# Improving a minibinder against a CENP-V/GFA domain-containing protein

The target is a CENP-V/GFA domain-containing protein from Alphaproteobacteria.

Target sequence: MKITGQCHCGHVTYEAEIDPERITICHCTDCQRLTGSPYRVTVRASPGGIRLTGNAPKVYLKTGTSGKKRLQYFCPECGSPLFTSGEDTENAPWGIRWGSIDQRREFAPKRQIWCRSAAPWAAKAFEGLPGNDTND

Starting binder: GRVERLIEGLTPEERAQVRRLKEHFFTEAELMAMEDLGLSEEEFVEDVMIFIDEGESRFREKVDPEAARAALRALYRAYLASR

Predicted structure:
Amino acid sequence: MKITGQCHCGHVTYEAEIDPERITICHCTDCQRLTGSPYRVTVRASPGGIRLTGNAPKVYLKTGTSGKKRLQYFCPECGSPLFTSGEDTENAPWGIRWGSIDQRREFAPKRQIWCRSAAPWAAKAFEGLPGNDTND
Amino acid sequence: GRVERLIEGLTPEERAQVRRLKEHFFTEAELMAMEDLGLSEEEFVEDVMIFIDEGESRFREKVDPEAARAALRALYRAYLASR
């Protein structure tokens, strides 16, 4: 599926190809801090599937749980989070922040992870979404 | 649960590693929700390792990446066999 997106201020703009079936809520505490939100919603993009059409984002290097780096991309002007990638930017899939996508209202999360870290009030909204052990 | 039944045919080491993933990183329901048989084995493994690396960095010392990848390959094959 082809989409367009941007940061809040429009400094960073992009086009991408996404899989609308691969949309994940992550409840982990790292995601909470990185977004300032109770969870993070990320859409998978194909390798090489993101093309910048505006200015470049700034990158924050997070050391991932396995020890590998997870690159966190955001707008240097307005701070809007935009993408994540591994160190292999050309051959591995990317993550796009749902909120930056112009077509974001056309699709929804399909799964959730790190539910053990969810804020209790946020978790209740997703009780029926795959990944919730309390309903198996 | 369902993952426990799926791994019965795996080696004892592979089962132990899947159980380690469940203990520290993902519930059984989360592992089942990450199943995507439209992906290749390597695509599946890479996707789940991304979820590990995007997740709780405070658990860094609880994962052996190569053992985790091996366990995920075995789990993917069990998913395939179960359909």

All structures and binding effects here are computed estimates that only experiments could confirm.

## Mutant 1

If K22→R + E23→D + L39→F + V63→P is made, binding is likely to be far poorer than with the starting binder, our first template. There, K22 and E23 hydrogen-bond through their backbones to target R116, L39 rests against target R22, and V63 against target T65 and S66. The mutant cannot be placed reliably, so its contacts offer no explanation.

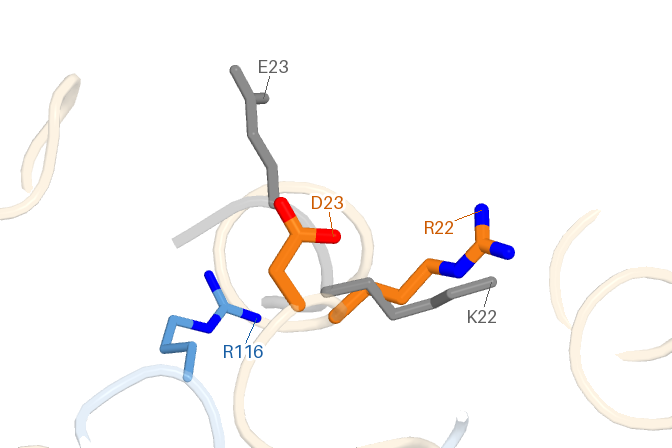
E23→D + K22→R overlaid on the template's pose near target R116, with old side chains gray, new ones orange and target residues blue. Throughout, dashed lines are the polar contacts of just the one model drawn; the text follows the consensus of the predictions, so the two can differ.

## Mutant 2

The H24→N + A29→D + M34→F + I50→Y variant is predicted to perform better than the template, and replaces it. Y50, in helix 4, keeps isoleucine's packing against target R44, R70 and P93, reaches target T42, and hydrogen-bonds to target T84 and the G95 backbone. A ring tipped with a hydroxyl plausibly suits this partly polar site.

The credit may be shared: F34 adds contact with target R111, D29 bonds to the target T134 backbone, and the N24 backbone bonds to target R116.

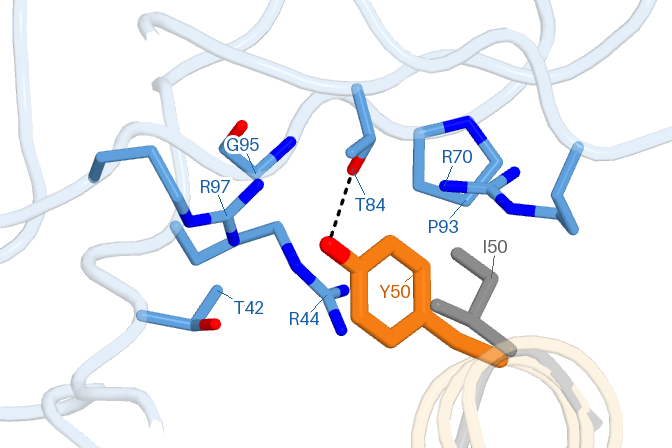
I50→Y among target T42, R44, R70, T84, P93 and G95.

## Mutant 3

It would seem that D29→E + L37→W + E54→A leaves predicted affinity far lower. The template's E54 forms salt bridges with target R40 and R70, which alanine cannot do. That loss is a reasonable suspect, but the mutant has no dependable placement, and the longer E29 or bulky W37 could also contribute.

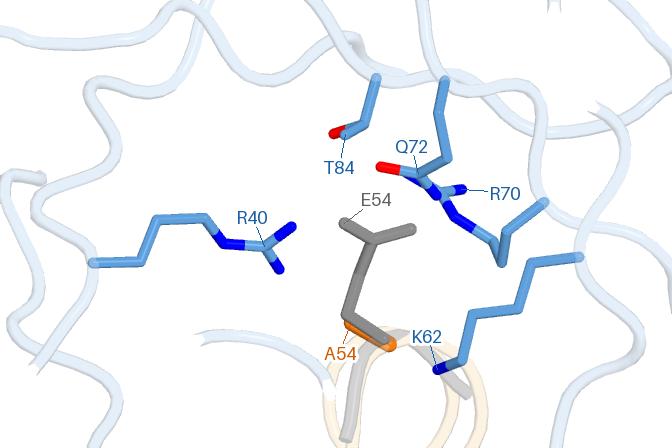
E54→A beside target R40, K62, R70 and T84.

## Mutant 4

Where E23→M + A33→L + F34→W + I52→V is made, computed affinity drops sharply. V52 keeps the contacts with target T65. In helix 3, however, L33 and W34 only graze target R111, giving up the old packing on target P130 and I113, and binder E30 loses its bond to the target C115 backbone. The larger side chains may keep this helix from seating.

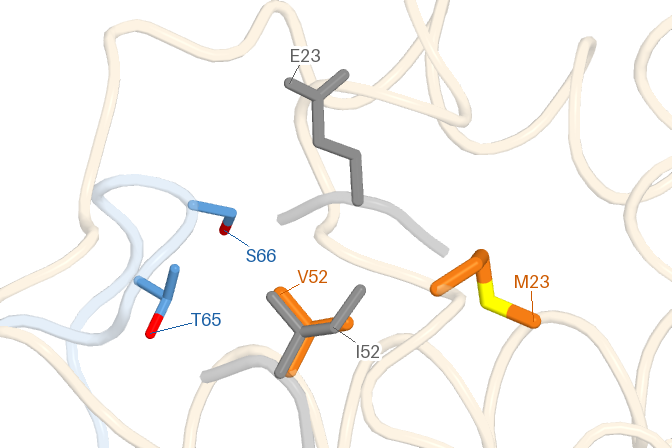
I52→V + E23→M, shown with target T65 and S66.

## Mutant 5

Modeling suggests that F34→L + L39→D + S57→D + V63→P greatly loosens binding relative to the template. No convincing complex emerges. Binder S57 normally hydrogen-bonds to target D30, so an aspartate there could be repelled, while L34 removes the ring that lies against target R111 and I113.

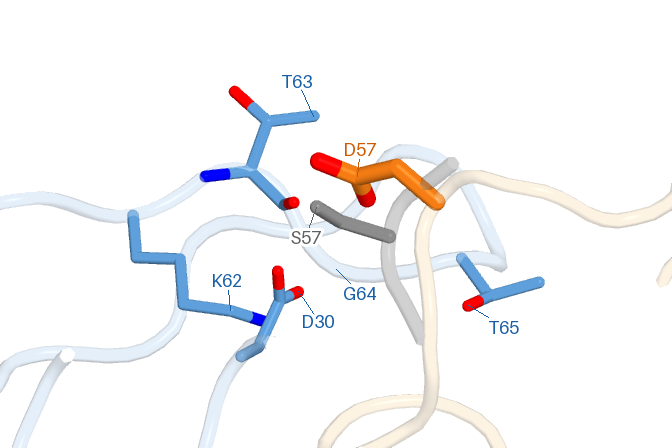
S57→D near target D30, K62 and T65.

## Mutant 6

The F25→E + D29→L + S57→H form is expected to perform far worse than the template. It removes a ring that contacts target W114, a carboxylate that bonds to the target T134 backbone, and a small hydrogen-bond partner for target D30. With the mutant's position uncertain, these losses cannot be ranked.

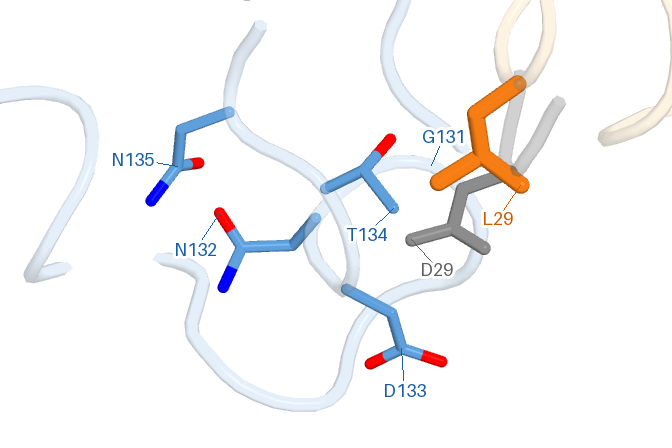
D29→L alongside target G131, D133 and T134.

## Mutant 7

If D29→E + E56→L + R69→E is made, predicted binding is much poorer, with no trustworthy arrangement. In the template's loop, E56 hydrogen-bonds to target T29 and S117, a job leucine's side chain cannot do. E69 should relieve repulsion from target K68, but any such benefit fails to rescue the combination.

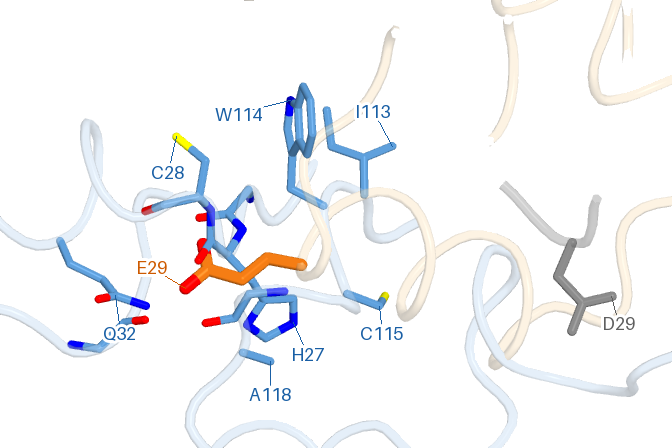
D29→E overlaid on the template's pose, with target C28, I113, W114, C115 and S117.

## Mutant 8

The D29→E + E30→V + E56→D variant is computed to perform far worse than the template. Binder E30 hydrogen-bonds to the backbone of target W114 and C115, and valine has no polar group to take over. D56 keeps its charge but may fall short of target T29 and S117. Both explanations are inferences, since the mutant finds no clear binding position.

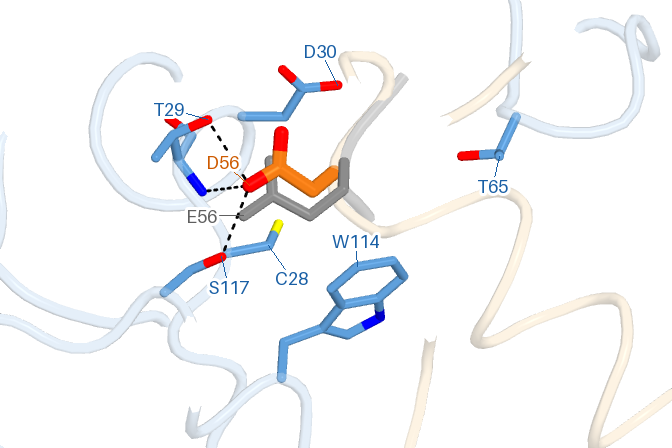
E56→D among target T29, D30, W114 and S117.

## Mutant 9

It would seem that D29→Y + E30→W + D47→E leaves modeled affinity much lower. Neither new aromatic makes lasting contact, so the old hydrogen bonds to the target backbone at T134, W114 and C115 disappear. E47 still pairs with target R22 and R44 but loses target R111. Bulk appears to be a poor substitute for well-placed carboxylates.

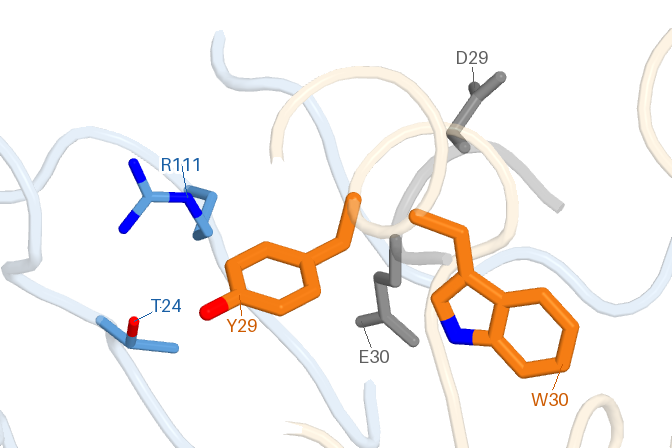
D29→Y + E30→W with target T24 and R111, the old binder overlaid on the new pose.

## Mutant 10

Where R5→A + N24→L + F51→D + V63→P is made, predicted affinity falls steeply. The template's F51 sits against target T24, T42 and I113. Aspartate would trade that packing for a charge that is costly to strip of water. This is a plausible cause, though there is no reliable complex to check it against.

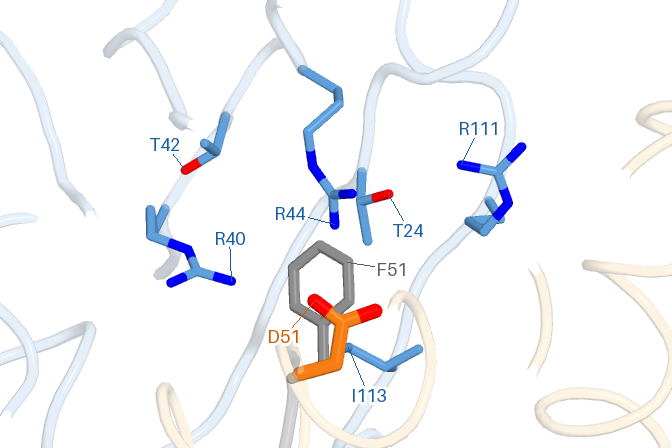
F51→D facing target T24, T42 and I113.

## Mutant 11

The modeled complex suggests that F25→Y + F51→L + F59→I loosens binding relative to the template. Y25 and I59 both still touch target W114. The clearest loss is at L51, which retains target I113 but no longer reaches target T24 or T42. Leucine is suitably hydrophobic, but may be too small to span this patch.

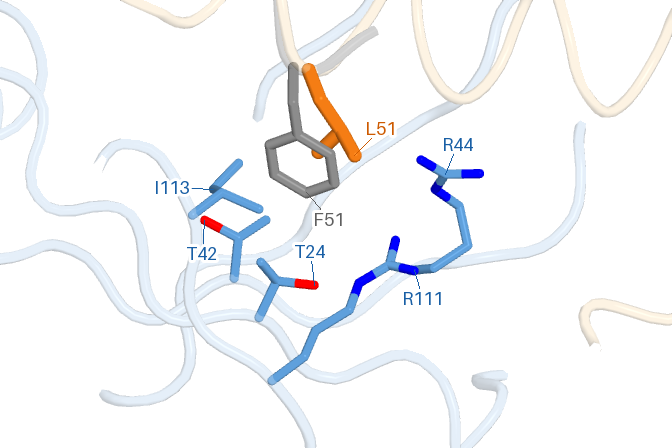
F51→L beside target T24, T42 and I113.

## Mutant 12

The F34→N + D47→V + F51→K + D53→L form is predicted to perform far worse than the template, and its placement is unresolved. It forfeits D47's salt bridges to target R22, R44 and R111, along with D53's side-chain hydrogen bonds to target T65 and S66. It also removes the F34 and F51 rings from target I113. Any of these losses could matter.

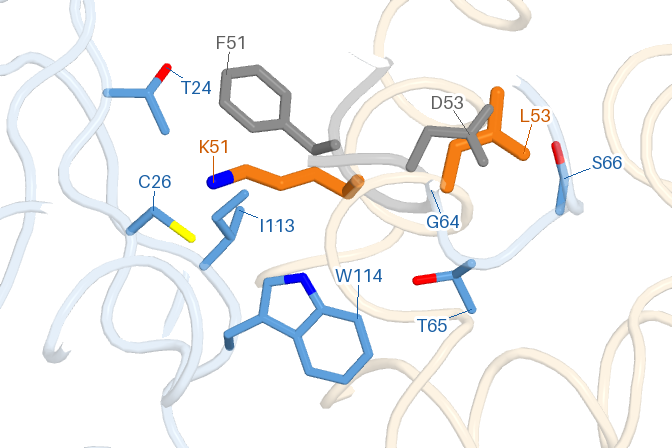
D53→L + F51→K overlaid on the template's pose, with target T24, T65, S66 and I113.

## Mutant 13

If R5→Y + A33→E + Y50→W + D53→H is made, binding is expected to be far poorer. Tryptophan lacks the hydroxyl that Y50 offers target T84 and G95, and histidine probably cannot copy D53's fit against target T65 and S66. E33 also puts a charge where alanine meets target P130. The modeled complex is too uncertain to separate these effects.

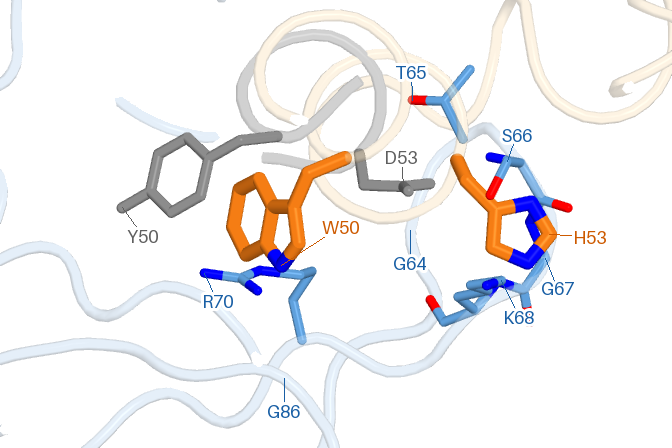
Y50→W + D53→H overlaid on the template's pose, with target G64, T65, S66 and R70.

## Mutant 14

The R5→A + E35→M + L37→M variant performs better in the prediction and becomes the new template. L37 has no stable contact, whereas M37 lies against target R22 and R111, perhaps because flexible methionine fits along the arginines' hydrocarbon stems. Binder E46 also gains a salt bridge to target R22. A5 and M35 make no lasting contact, though they could help indirectly.

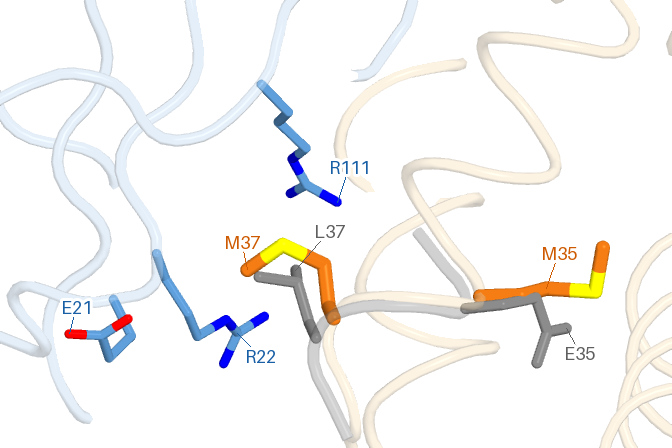
L37→M + E35→M with target E21, R22 and R111.

## Mutant 15

It would seem that V45→L + S57→T + V63→P leaves predicted affinity about where it was, so the template stays. T57 preserves hydrogen bonding to target D30, P63 touches target T65 and S66, and L45 stays out of the interface. Since P63 is tolerated here, it probably does not by itself explain mutants 1, 5 and 10.

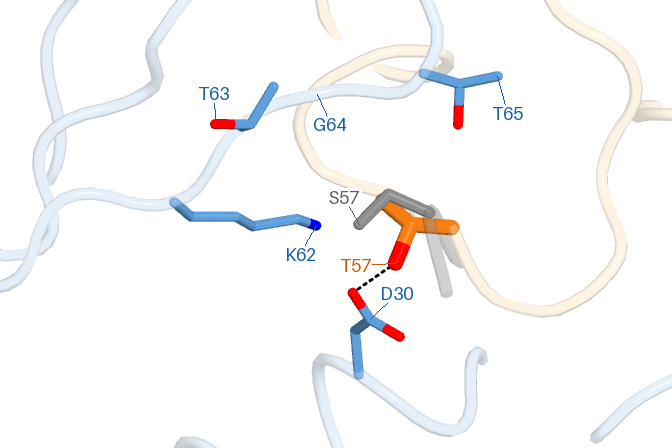
S57→T near target D30, T63 and G64.

## Mutant 16

Where F25→Y + F51→Y + F59→V is made, predicted affinity climbs sharply, and the changes are kept. Y51 retains packing on target T24 and I113 while adding a hydrogen bond to that threonine. Y25 hydrogen-bonds to target T65, which V59 now touches too.

Mutant 11 also has Y25, without that bond, so this change alone does not guarantee a gain. Keeping a ring at position 51 may matter, but position 59 and the template differ as well.

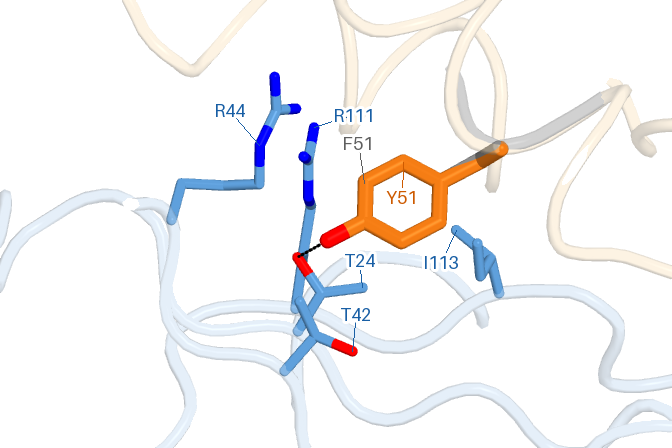
F51→Y among target T24, T42 and I113.

## The resulting design

Mutant 16 is the best overall, combining the changes from mutants 2, 14 and 16. It is predicted to bind far better than the starting binder, with a confidently modeled interface.

Final binder: GRVEALIEGLTPEERAQVRRLKENYFTEDELMAFMDMGLSEEEFVEDVMYYIDEGESRVREKVDPEAARAALRALYRAYLASR

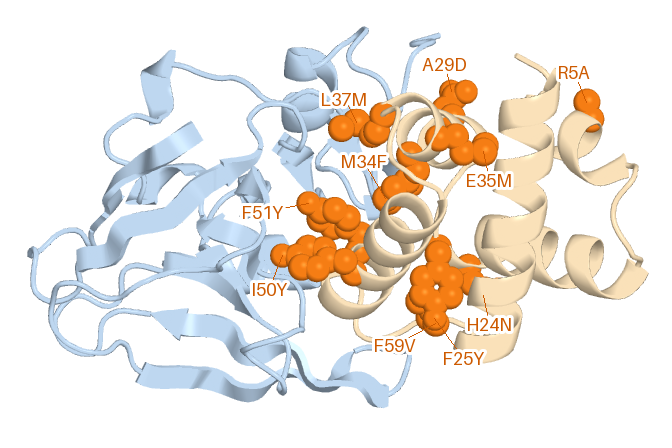
The whole final complex, with the target pale blue, the binder pale orange and side chains that differ from the start as orange spheres.

## What this target wants from a binder

The predictions favor acidic side chains at binder positions 46, 47 and 54, facing target R22, R40, R44, R70 and R111. They also favor keeping binder E30, D53 and E56, whose carboxylates hydrogen-bond to the target backbone, and a small hydroxyl residue at 57 opposite target D30.

For packing, the favored binder has tyrosines at 25, 50 and 51, each pairing a ring with a hydrogen bond to a target threonine. In helix 3 it has small A33, aromatic F34 and flexible M37.

The predictions argue against removing the anchoring acids, crowding binder positions 30, 33 and 34, putting an acid at 57, or making 51 smaller or charged. Because every mutant combines several changes, each of these preferences remains an inference.